Shaping a nanobody against an archaeal chorismate lyase

The surface this nanobody covers on chorismate lyase, from a Nitrososphaerales archaeon, is a stretch of beta strands bordered by helices and loops. It mixes polar, charged and hydrophobic side chains. All structures and binding outcomes here are computer predictions drawn from a modelled interface, and none is measured.

Target sequence: MDEMLEAIDNIEKRIGFNLSNVQKILLTTDGSVTRILEVLTKKPVVIETKVKTIIKADEDLAKALKIESGEDVNFRVVHLKNPDDRALVFARSWTPMKGLSNSIKRDLTSVDIPIGKILIKHKIETRREIMSIDAINADDEMVKAFDVKLGDLMLSRYYNIIHEARILIRINEVFPTSTTNFLHLM

Starting nanobody: QVQLQESGGGSVQAGGSLRLSCVASGSISSINSMDWYRQAPGKQRELVAGIKSDGTTLYGDFVKGRFTISRDNAKNTVYLQMDSLKPEDTAVYYCAAVNQNPYGPNSWYWGHGTQVTVSS

Folding the sequences together gives this model.
């Protein structure tokens, strides 16, 4: 049995509803969520940066990224949205800084460019490795981003962007479970 | 592997009270949140209450002070005291245990559920 098919079944049991085709595609794509959303909404998708900082990897983050504790990691929290609208996606990313070229570092740290567009701009050969898909509880940040209630079940995925056999970026992307936030897209 | 055993469900008249219990067993050292969810027929499962290992509690908006979550760490048991029950509280109530991972997927464990029926 495909692990991804089992994960979808588990999410549907937890939330008590079947996922839409759009939700299944967004959770399981090894492509750019930003590009998919631009096509679905027929509008540009922009990044609204909420957090952009360098942190030191704690033991858990170092294990997740396969780096040493104490290494510098670029941490971003962004909303992916159409202009003048509420968020379509809440996203977190962790990028180890050691070994990056200066041009990549500059794009990751300077302006609101979606990660998928940065990879295309730099012609970086990567693969996306989907680590998990799951249902999670909305926290205060997601309540503000999506106009959902605290503790609502949300859709979540984690994936790594792999370049030259190392984790270039670890990404978490969160979407609402309610189809009302995506009804205009479906 | 974590096992959850719910108890305390049943039928009660509107305005009455019930106390639900959930006992956790197995590999529970990594569990950092225990929650109660409910699901009525045809509705999405919704959070009722949650309690973290640090004692922080969370309640769904519909609770409005009527329910109280608590736990007994010595017994690995979480309780949901449900007061001033209304017919709209009729649902299957599920215990959930969560190992929250700050940089990856959570691990979720679910009980089988216990029926709560509130008659008018």
């Amino acid at each position: 049995m495909d692990e991804m098919l089992e994960a979808i079944d588990n999410i549907e049991k937890r939330i008590g509803f079947n996922l839409s085709n759009v939700q299944k595609i967004l959770l399981t794509t090894d492509g750019s969520v930003t590009r998919i959303l631009e096509v679905l909404t027929k509008k540009p998708v922009v990044i609204e940066t909420k957090v952009k900082t360098i942190i030191k990897a704690d033991e858990d983050l170092a294990k997740a990224l396969k780096i040493e504790s104490g290494e510098d990691v670029n941490f971003r929290v962004v909303h992916l949205k159409n202009p003048d609208d509420r968020a379509l996606v809440f996203a977190r990313s962790w990028t180890p800084m050691k070994g990056l070229s200066n041009s990549i570092k500059r794009d990751l740290t300077s302006v609101d460019i979606p990660i998928g567009k940065i990879l295309i701009k730099h012609k970086i050969e990567t693969r996306r490795e989907i680590m998990s898909i799951d249902a999670i509880n909305a926290d205060d940040e997601m309540v503000k981003a999506f106009d959902v209630k605290l503790g609502d079940l949300m859709l979540s995925r984690y994936y790594n962007i792999i370049h030259e056999a190392r984790i270039l970026i670890r990404i978490n992307e969160v979407f609402p479970t309610s189809t009302t936030n995506f009804l205009h897209l479906m | 592997q974590v096992q959850l055993q719910e108890s305390g469900g049943g039928s009660v008249q509107a305005g009455g009270s019930l106390r639900l219990s959930c006992v956790a067993s197995g590999s529970i050292s990594s569990i950092n949140s225990m929650d109660w969810y409910r699901q009525a027929p045809g509705k999405q499962r919704e959070l009722v209450a949650g309690i973290k290992s640090d004692g922080t509690t969370l309640y769904g908006d519909f609770v409005k002070g009527r329910f109280t979550i608590s736990r007994d760490n010595a017994k690995n048991t979480v309780y949901l005291q449900m007061d001033s029950l209304k017919p709209e509280d009729t649902a299957v109530y599920y215990c959930a245990a969560v190992n929250q991972n700050p940089y990856g997927p959570n691990s979720w464990y679910w009980g089988h559920g216990t029926q709560v029926t509130v008659s008018s």

Numbering is sequential along each chain and follows no antibody scheme. At the start, the binder's third variable loop, CDR3, reaches target Trp94 and Ser132, while its framework meets target Ile15, Phe17 and Leu153. Each candidate makes substitutions in the reference, the best binder so far, which is initially the starting nanobody.

What follows from L58F, N101L, Y103Q and N106R? Binder Tyr103 lies against target Asp58, Asp60, Leu61 and Trp94, with hydrogen bonds to Asp58 and Arg170. Binder Leu58 meets target Leu150, and the two asparagines only graze the strands.

Prediction: Predicted affinity falls sharply, and no reliable complex emerges. Glutamine probably cannot replace the broad tyrosine ring, though any of the substitutions may contribute.

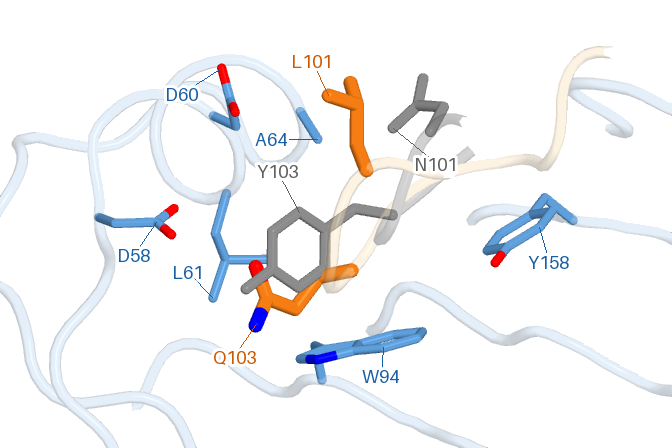
Y103Q and N101L, with old side chains gray, new ones orange and target residues, including Asp60, Leu61 and Trp94, blue. The close-ups each come from a single predicted structure, whose polar contacts are dashed; the text follows the consensus of the predictions, so the two can differ.

How do G104I and P105H fare? Binder Gly104 brushes target Tyr158 and Arg170, and binder Pro105 rests on target Ser132.

Prediction: This is a much poorer predicted binder, with an uncertain placement. Glycine and proline both have unusual backbone preferences, so replacing them may reshape the loop in a way this sequence cannot accommodate.

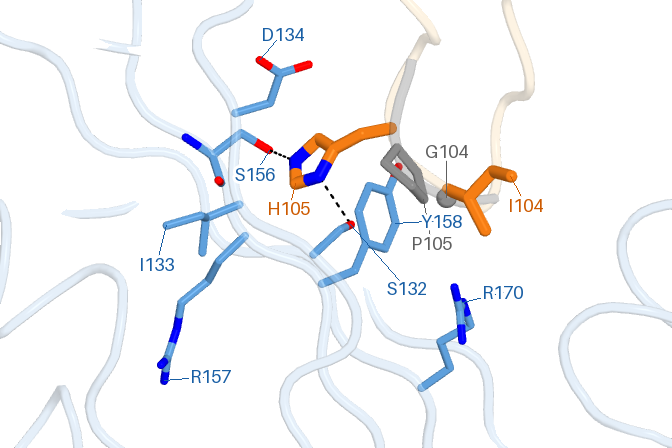
P105H and G104I with target Ser132, Tyr158 and Arg170.

What about L58I and Y103G? These alter the leucine beside target Leu150 and remove the ring lying on target Leu61 and Trp94.

Prediction: The predicted effect is strongly negative, and the binding geometry is unresolved. Glycine offers no side chain to cover that hydrophobic patch, which seems a likelier cause than exchanging leucine for its isomer.

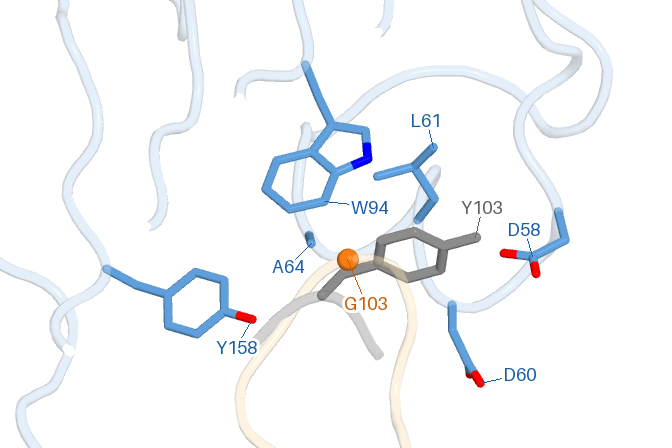
Y103G with target Asp58, Leu61 and Trp94.

What happens with N101R, G104I, P105H and W108Y? Binder Asn101 and Gly104 skim target Tyr158, and binder Pro105 sits on target Ser132. Binder Trp108 contacts target Arg14 and Asn137 and hydrogen-bonds to the Ala135 backbone.

Prediction: Predicted affinity rises greatly, and this candidate becomes the reference. Binder Ile104 lies against target Met131 and Ser132. Binder His105 hydrogen-bonds to target Ser132 and Ser156 and also contacts Ile133, Asp134, Arg157 and Tyr158, a partly polar patch that plausibly suits a ring able to donate and accept hydrogen bonds. The nanobody shifts, its framework gaining bonds to the backbone of target Lys13 and Arg14 while releasing Phe17 and Asn137.

G104I and P105H were unfavorable by themselves, so they appear to need N101R, W108Y or both. Binder Arg101 has no lasting contact and Tyr108 only faint ones, which suggests that the help is indirect.

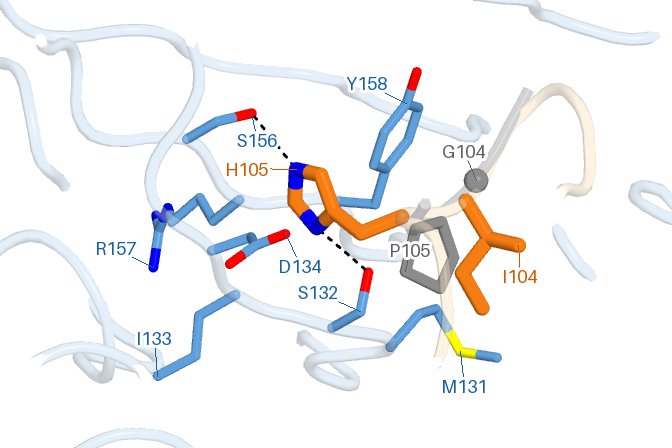
P105H and G104I with target Met131, Ser132, Ser156 and Tyr158.

Where do Q100R, I104G, S107H and Y108W lead? Binder Ile104 covers target Met131 and Ser132, and binder Tyr108 grazes target Arg14 and Asp134. The other two positions lack stable partners.

Prediction: The set is computed to be highly unfavorable, leaving no dependable arrangement. His105 remains in the binder, so it apparently cannot hold the interface regardless of its neighbors.

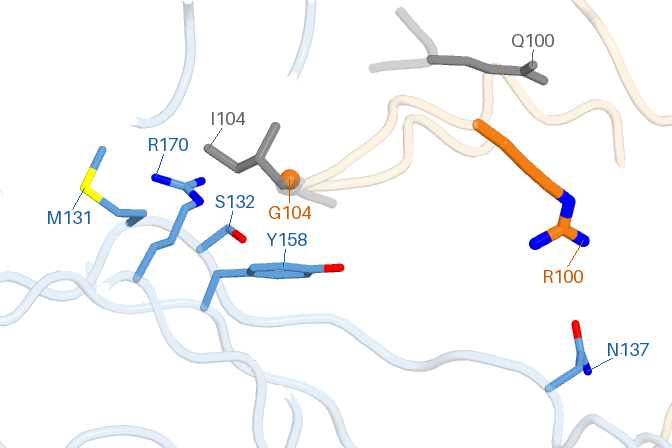
I104G and Q100R with target Met131, Ser132 and Tyr158.

What is the effect of I104V and H105S? Both shorten binder side chains, the first from target Met131 and the second from the patch around target Ser132 and Ser156.

Prediction: Predicted affinity falls steeply. Binder Val104 only brushes target Tyr158 and Arg170. Binder Ser105 still bonds to target Ser132 and touches Asp134, but misses Ser156. The nanobody shifts and regains some starting contacts at the expense of its newer framework bonds, perhaps because the smaller pair fills the strand surface poorly.

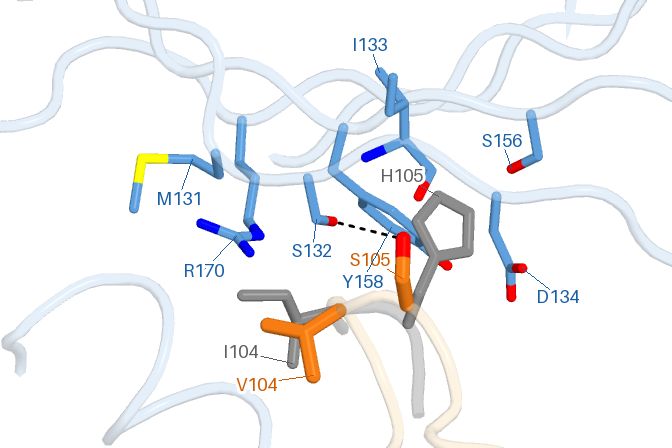
H105S and I104V with target Met131, Ser132 and Asp134.

How does the reference respond to H105I and Y108D? Binder His105 bridges target Ser132 and Ser156, while binder Tyr108 sits loosely by target Arg14 and Asp134.

Prediction: The candidate is a far poorer predicted binder and cannot be placed reliably. Likely reasons are that an isoleucine side chain cannot hydrogen-bond and that the new aspartate may repel target Asp134.

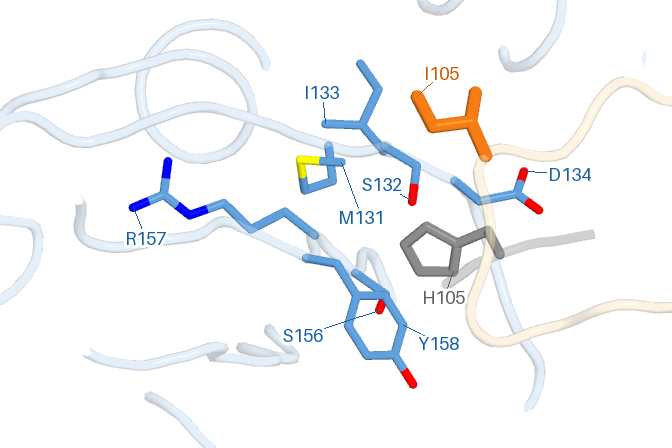
H105I, laid onto the reference's pose, with target Ser132, Asp134 and Ser156.

What comes of I28T and N99K? Neither binder Ile28, in CDR1, nor binder Asn99, in CDR3, keeps in contact with the target.

Prediction: The predicted effect is positive, and both substitutions pass into the reference. The new side chains also lack steady partners, although binder Gln44 gains contact with target Asp152. The contacts do not readily explain the improvement.

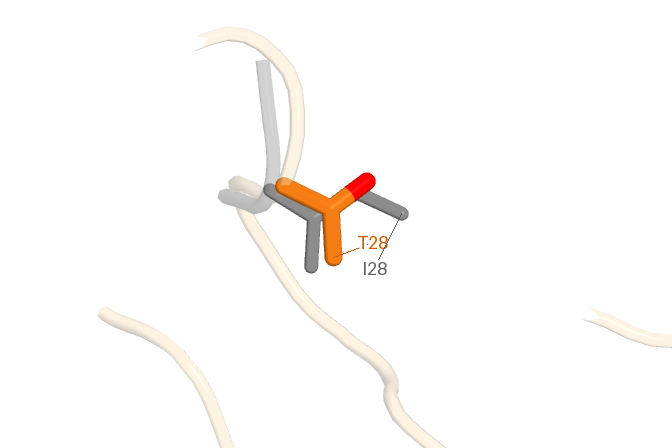
I28T, with the old binder laid onto the new pose and no target residue close enough to draw.

What do T56S, I104G, H105N and S107Y do together? Binder Ile104 and His105 cover the strands around target Ser132, whereas binder Thr56 and Ser107 have no regular contact.

Prediction: Predicted affinity falls. Binder Asn105 hydrogen-bonds to target Ser132 and Ser156, including their backbones, but covers less surface than histidine. Binder Gly104 loses target Met131, and binder Tyr107 just reaches target Glu6. Hydrogen bonds seem not to make up for the lost packing.

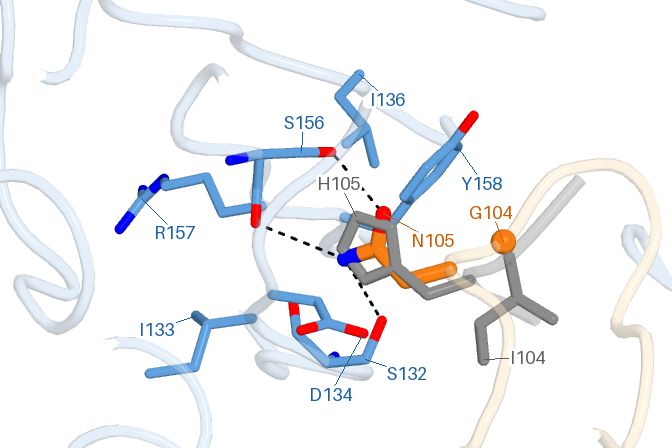
H105N and I104G with target Ser132, Ser156 and Tyr158.

What if H105P and Y108W restore two starting residues? The histidine bonds to target Ser132 and Ser156, and the tyrosine lightly meets target Arg14 and Asp134.

Prediction: The pair is computed to be very unfavorable, with no well-defined complex. Proline has no polar side chain for the serines and may constrain this version of the loop, but its effect cannot be separated from the tryptophan's.

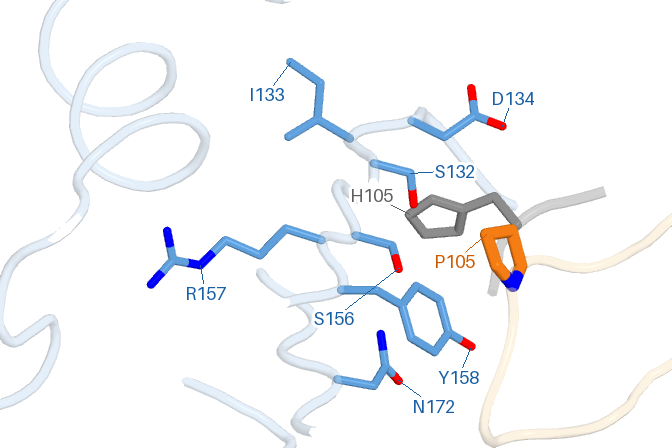
H105P with target Ser132, Ser156 and Tyr158.

How do I104G, H105N, S107D and Y108W compare with the reference? Binder Ile104 and His105 sit on the target strands, binder Tyr108 skims target Arg14 and Asp134, and binder Ser107 has no fixed partner.

Prediction: There is a large fall in predicted affinity. Binder Asn105 bonds to both target serines, and binder Trp108 to target Asp134. However, contact with target Met131 disappears, as do framework bonds to the backbone of target Lys13 and Gly151. Changes in the loop may thus loosen distant parts of the interface.

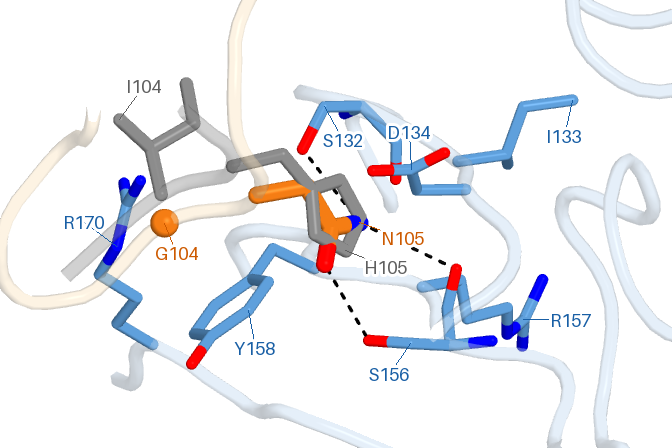
H105N and I104G with target Ser132, Asp134 and Ser156.

What results from P102I and H105M? Binder Pro102 rests against target Asp60, and binder His105 spans target Ser132, Ser156 and their neighbors.

Prediction: This makes a much poorer predicted binder, whose position is unclear. Methionine supplies bulk but is a weak partner for serine hydroxyls, and losing proline may also slacken the loop.

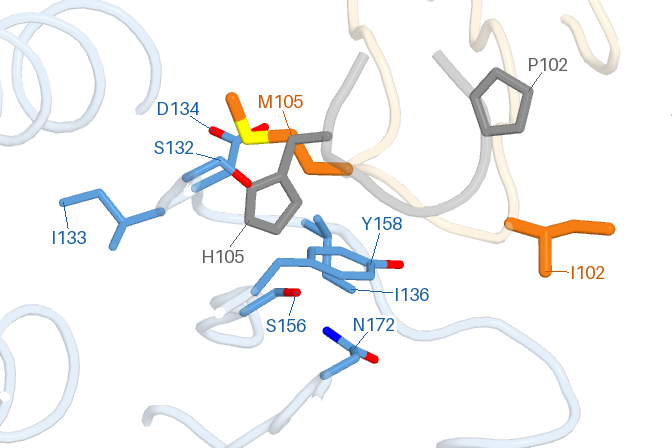
H105M and P102I with target Ser132, Asp134 and Tyr158.

Which way does predicted affinity move with R101G, I104V, H105Y and Y108A? Binder Ile104 and His105 press against target Ser132, which binder Arg101 only grazes. Binder Tyr108 lies loosely near target Arg14.

Prediction: Predicted affinity falls a long way, and no trustworthy structure results. Tyrosine may be too long for the histidine's site, although the three smaller side chains could matter as well.

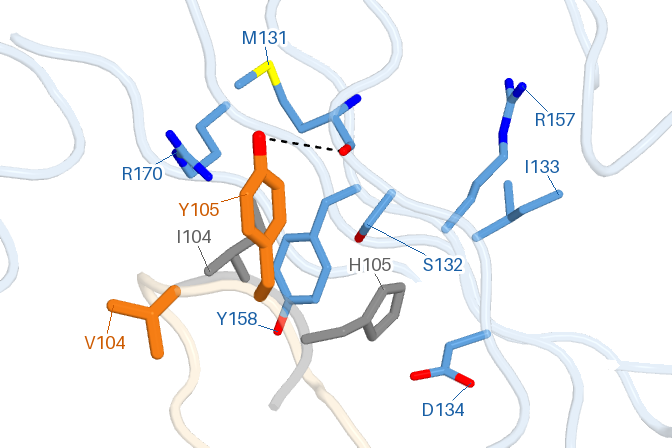
H105Y and I104V with target Met131, Ser132 and Tyr158.

What should be expected of V98I, Q100L, I104G and H105N? Binder Val98 and Gln100 make no sustained contact, while binder Ile104 and His105 cover target Met131 and the serine patch.

Prediction: The predicted effect is large and negative. Binder Ile98 and Leu100 find no partners, and binder Asn105 again bonds to target Ser132 and Ser156. Contact with target Met131 is lost, along with framework bonds to target Lys13 and Gly151. Of the candidates so far with I104G and H105N, the two that lose these bonds fare worse, suggesting that the framework's grip matters.

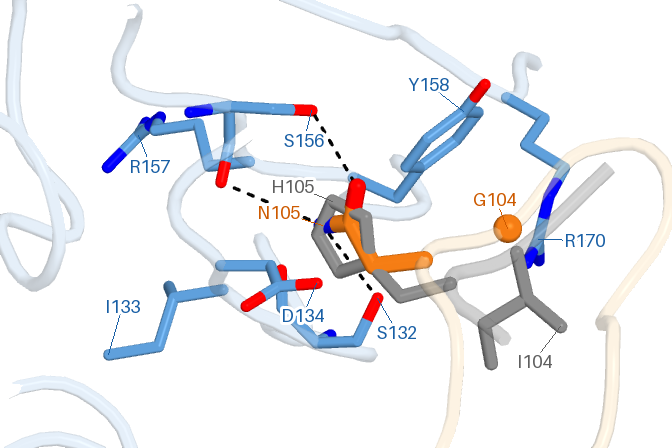
H105N and I104G with target Ser132, Ile133 and Ser156.

How do R101Y and Y108R play out? Binder Arg101 has only glancing contact with target Ser132, as does binder Tyr108 with target Arg14 and Asp134.

Prediction: The exchange is computed to be strongly unfavorable, and the nanobody finds no convincing fit. The new arginine might repel target Arg14, but such faint contacts do not account for the size of the loss.

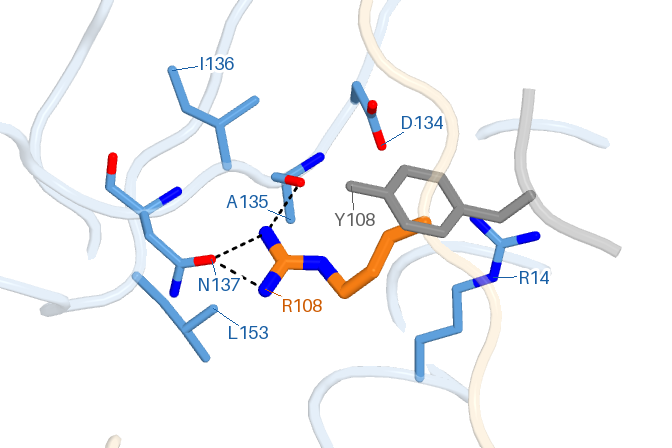
Y108R with target Arg14, Asp134 and Asn137.

What is the outcome of Y103W and I104F? Binder Tyr103 now lies on target Asp60, Leu61, Ala64 and Trp94, and binder Ile104 on target Met131 and Ser132.

Prediction: A far poorer predicted binder results, with no settled orientation. Both replacements are larger, so one or both may crowd the surface that the loop already fits.

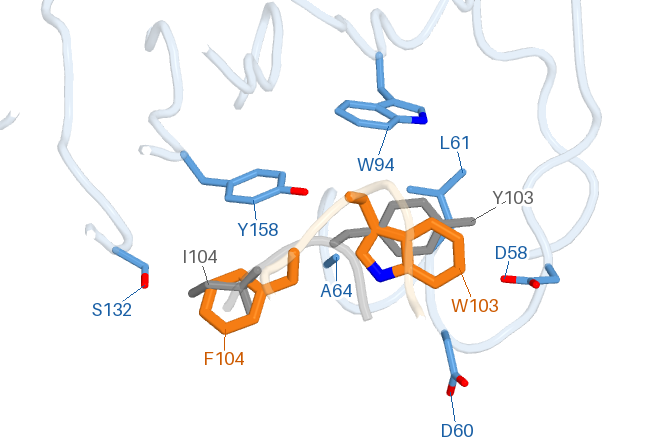
Y103W and I104F with target Leu61, Trp94 and Ser132.

What changes with Y103F and H105R? The tyrosine ring meets target Leu61 and Trp94, and the histidine bonds to target Ser132 and Ser156.

Prediction: Predicted affinity falls heavily, and the contacts cannot be read with confidence. Phenylalanine preserves the ring, so the long, charged arginine is the likelier cause, though neither substitution is tested alone.

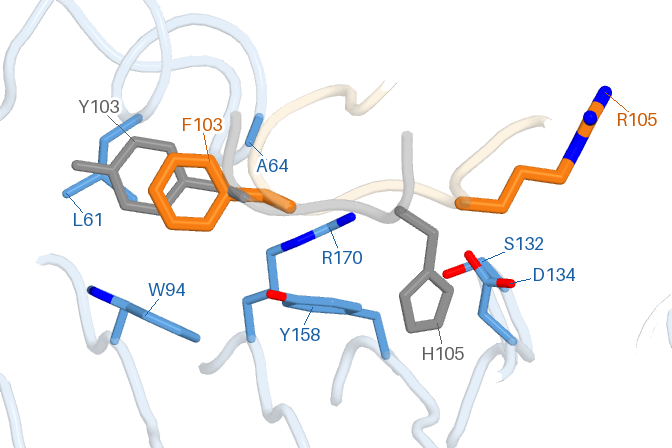
Y103F and H105R with target Leu61, Trp94, Ser132 and Asp134.

How does a candidate with Y103P, I104G, H105N and Y108W perform? Binder Tyr103, Ile104 and His105 stretch from target Trp94 across Met131 and Ser156, and binder Tyr108 brushes target Arg14.

Prediction: The combination is computed to be highly unfavorable, and no clear binding mode remains. Proline and glycine probably strip away much of the loop's packing while altering its backbone shape.

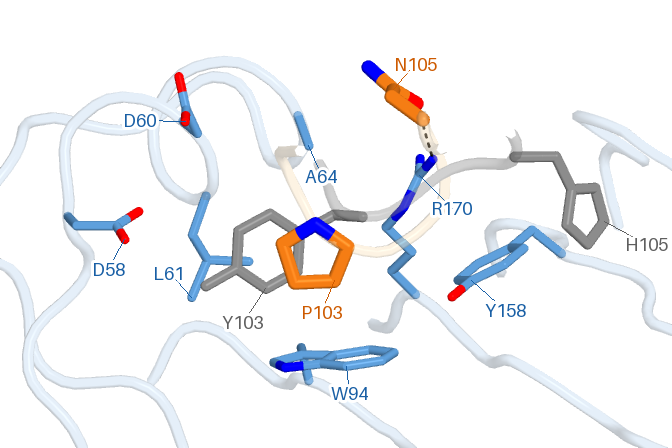
Y103P and H105N with target Leu61, Trp94 and Tyr158.

The best design overall carries I28T, N99K, N101R, G104I, P105H and W108Y. It is a far better predicted binder than the starting nanobody, and its interface is modelled with confidence.

Final sequence: QVQLQESGGGSVQAGGSLRLSCVASGSTSSINSMDWYRQAPGKQRELVAGIKSDGTTLYGDFVKGRFTISRDNAKNTVYLQMDSLKPEDTAVYYCAAVKQRPYIHNSYYWGHGTQVTVSS

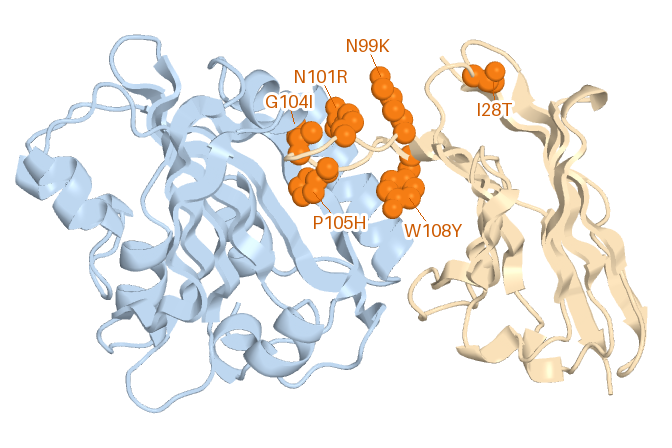
The whole final complex, with the target pale blue, the binder pale orange and side chains that differ from the start as orange spheres.

Against this target, the predictions favor three adjacent CDR3 residues, each with its own chemistry. Binder Tyr103 lays an aromatic ring on target Asp60, Leu61, Ala64 and Trp94. Binder Ile104 supplies a branched hydrophobic side chain for target Met131 and Ser132. Binder His105 provides a compact polar ring that both covers the strands and bonds to target Ser132 and Ser156. The last two are favorable only in designs that also carry binder Arg101 and Tyr108, so the four are best kept together.

The predictions also favor preserving the framework's hold, with binder Gln39, Arg45 and Trp110 around target Arg14, and binder Gln44 against target Ile15 and Gly151 through Leu153. They disfavor removing the ring at binder position 103, shrinking or enlarging Ile104, replacing His105 and putting a charge at 108, although each of these was tested only alongside other substitutions.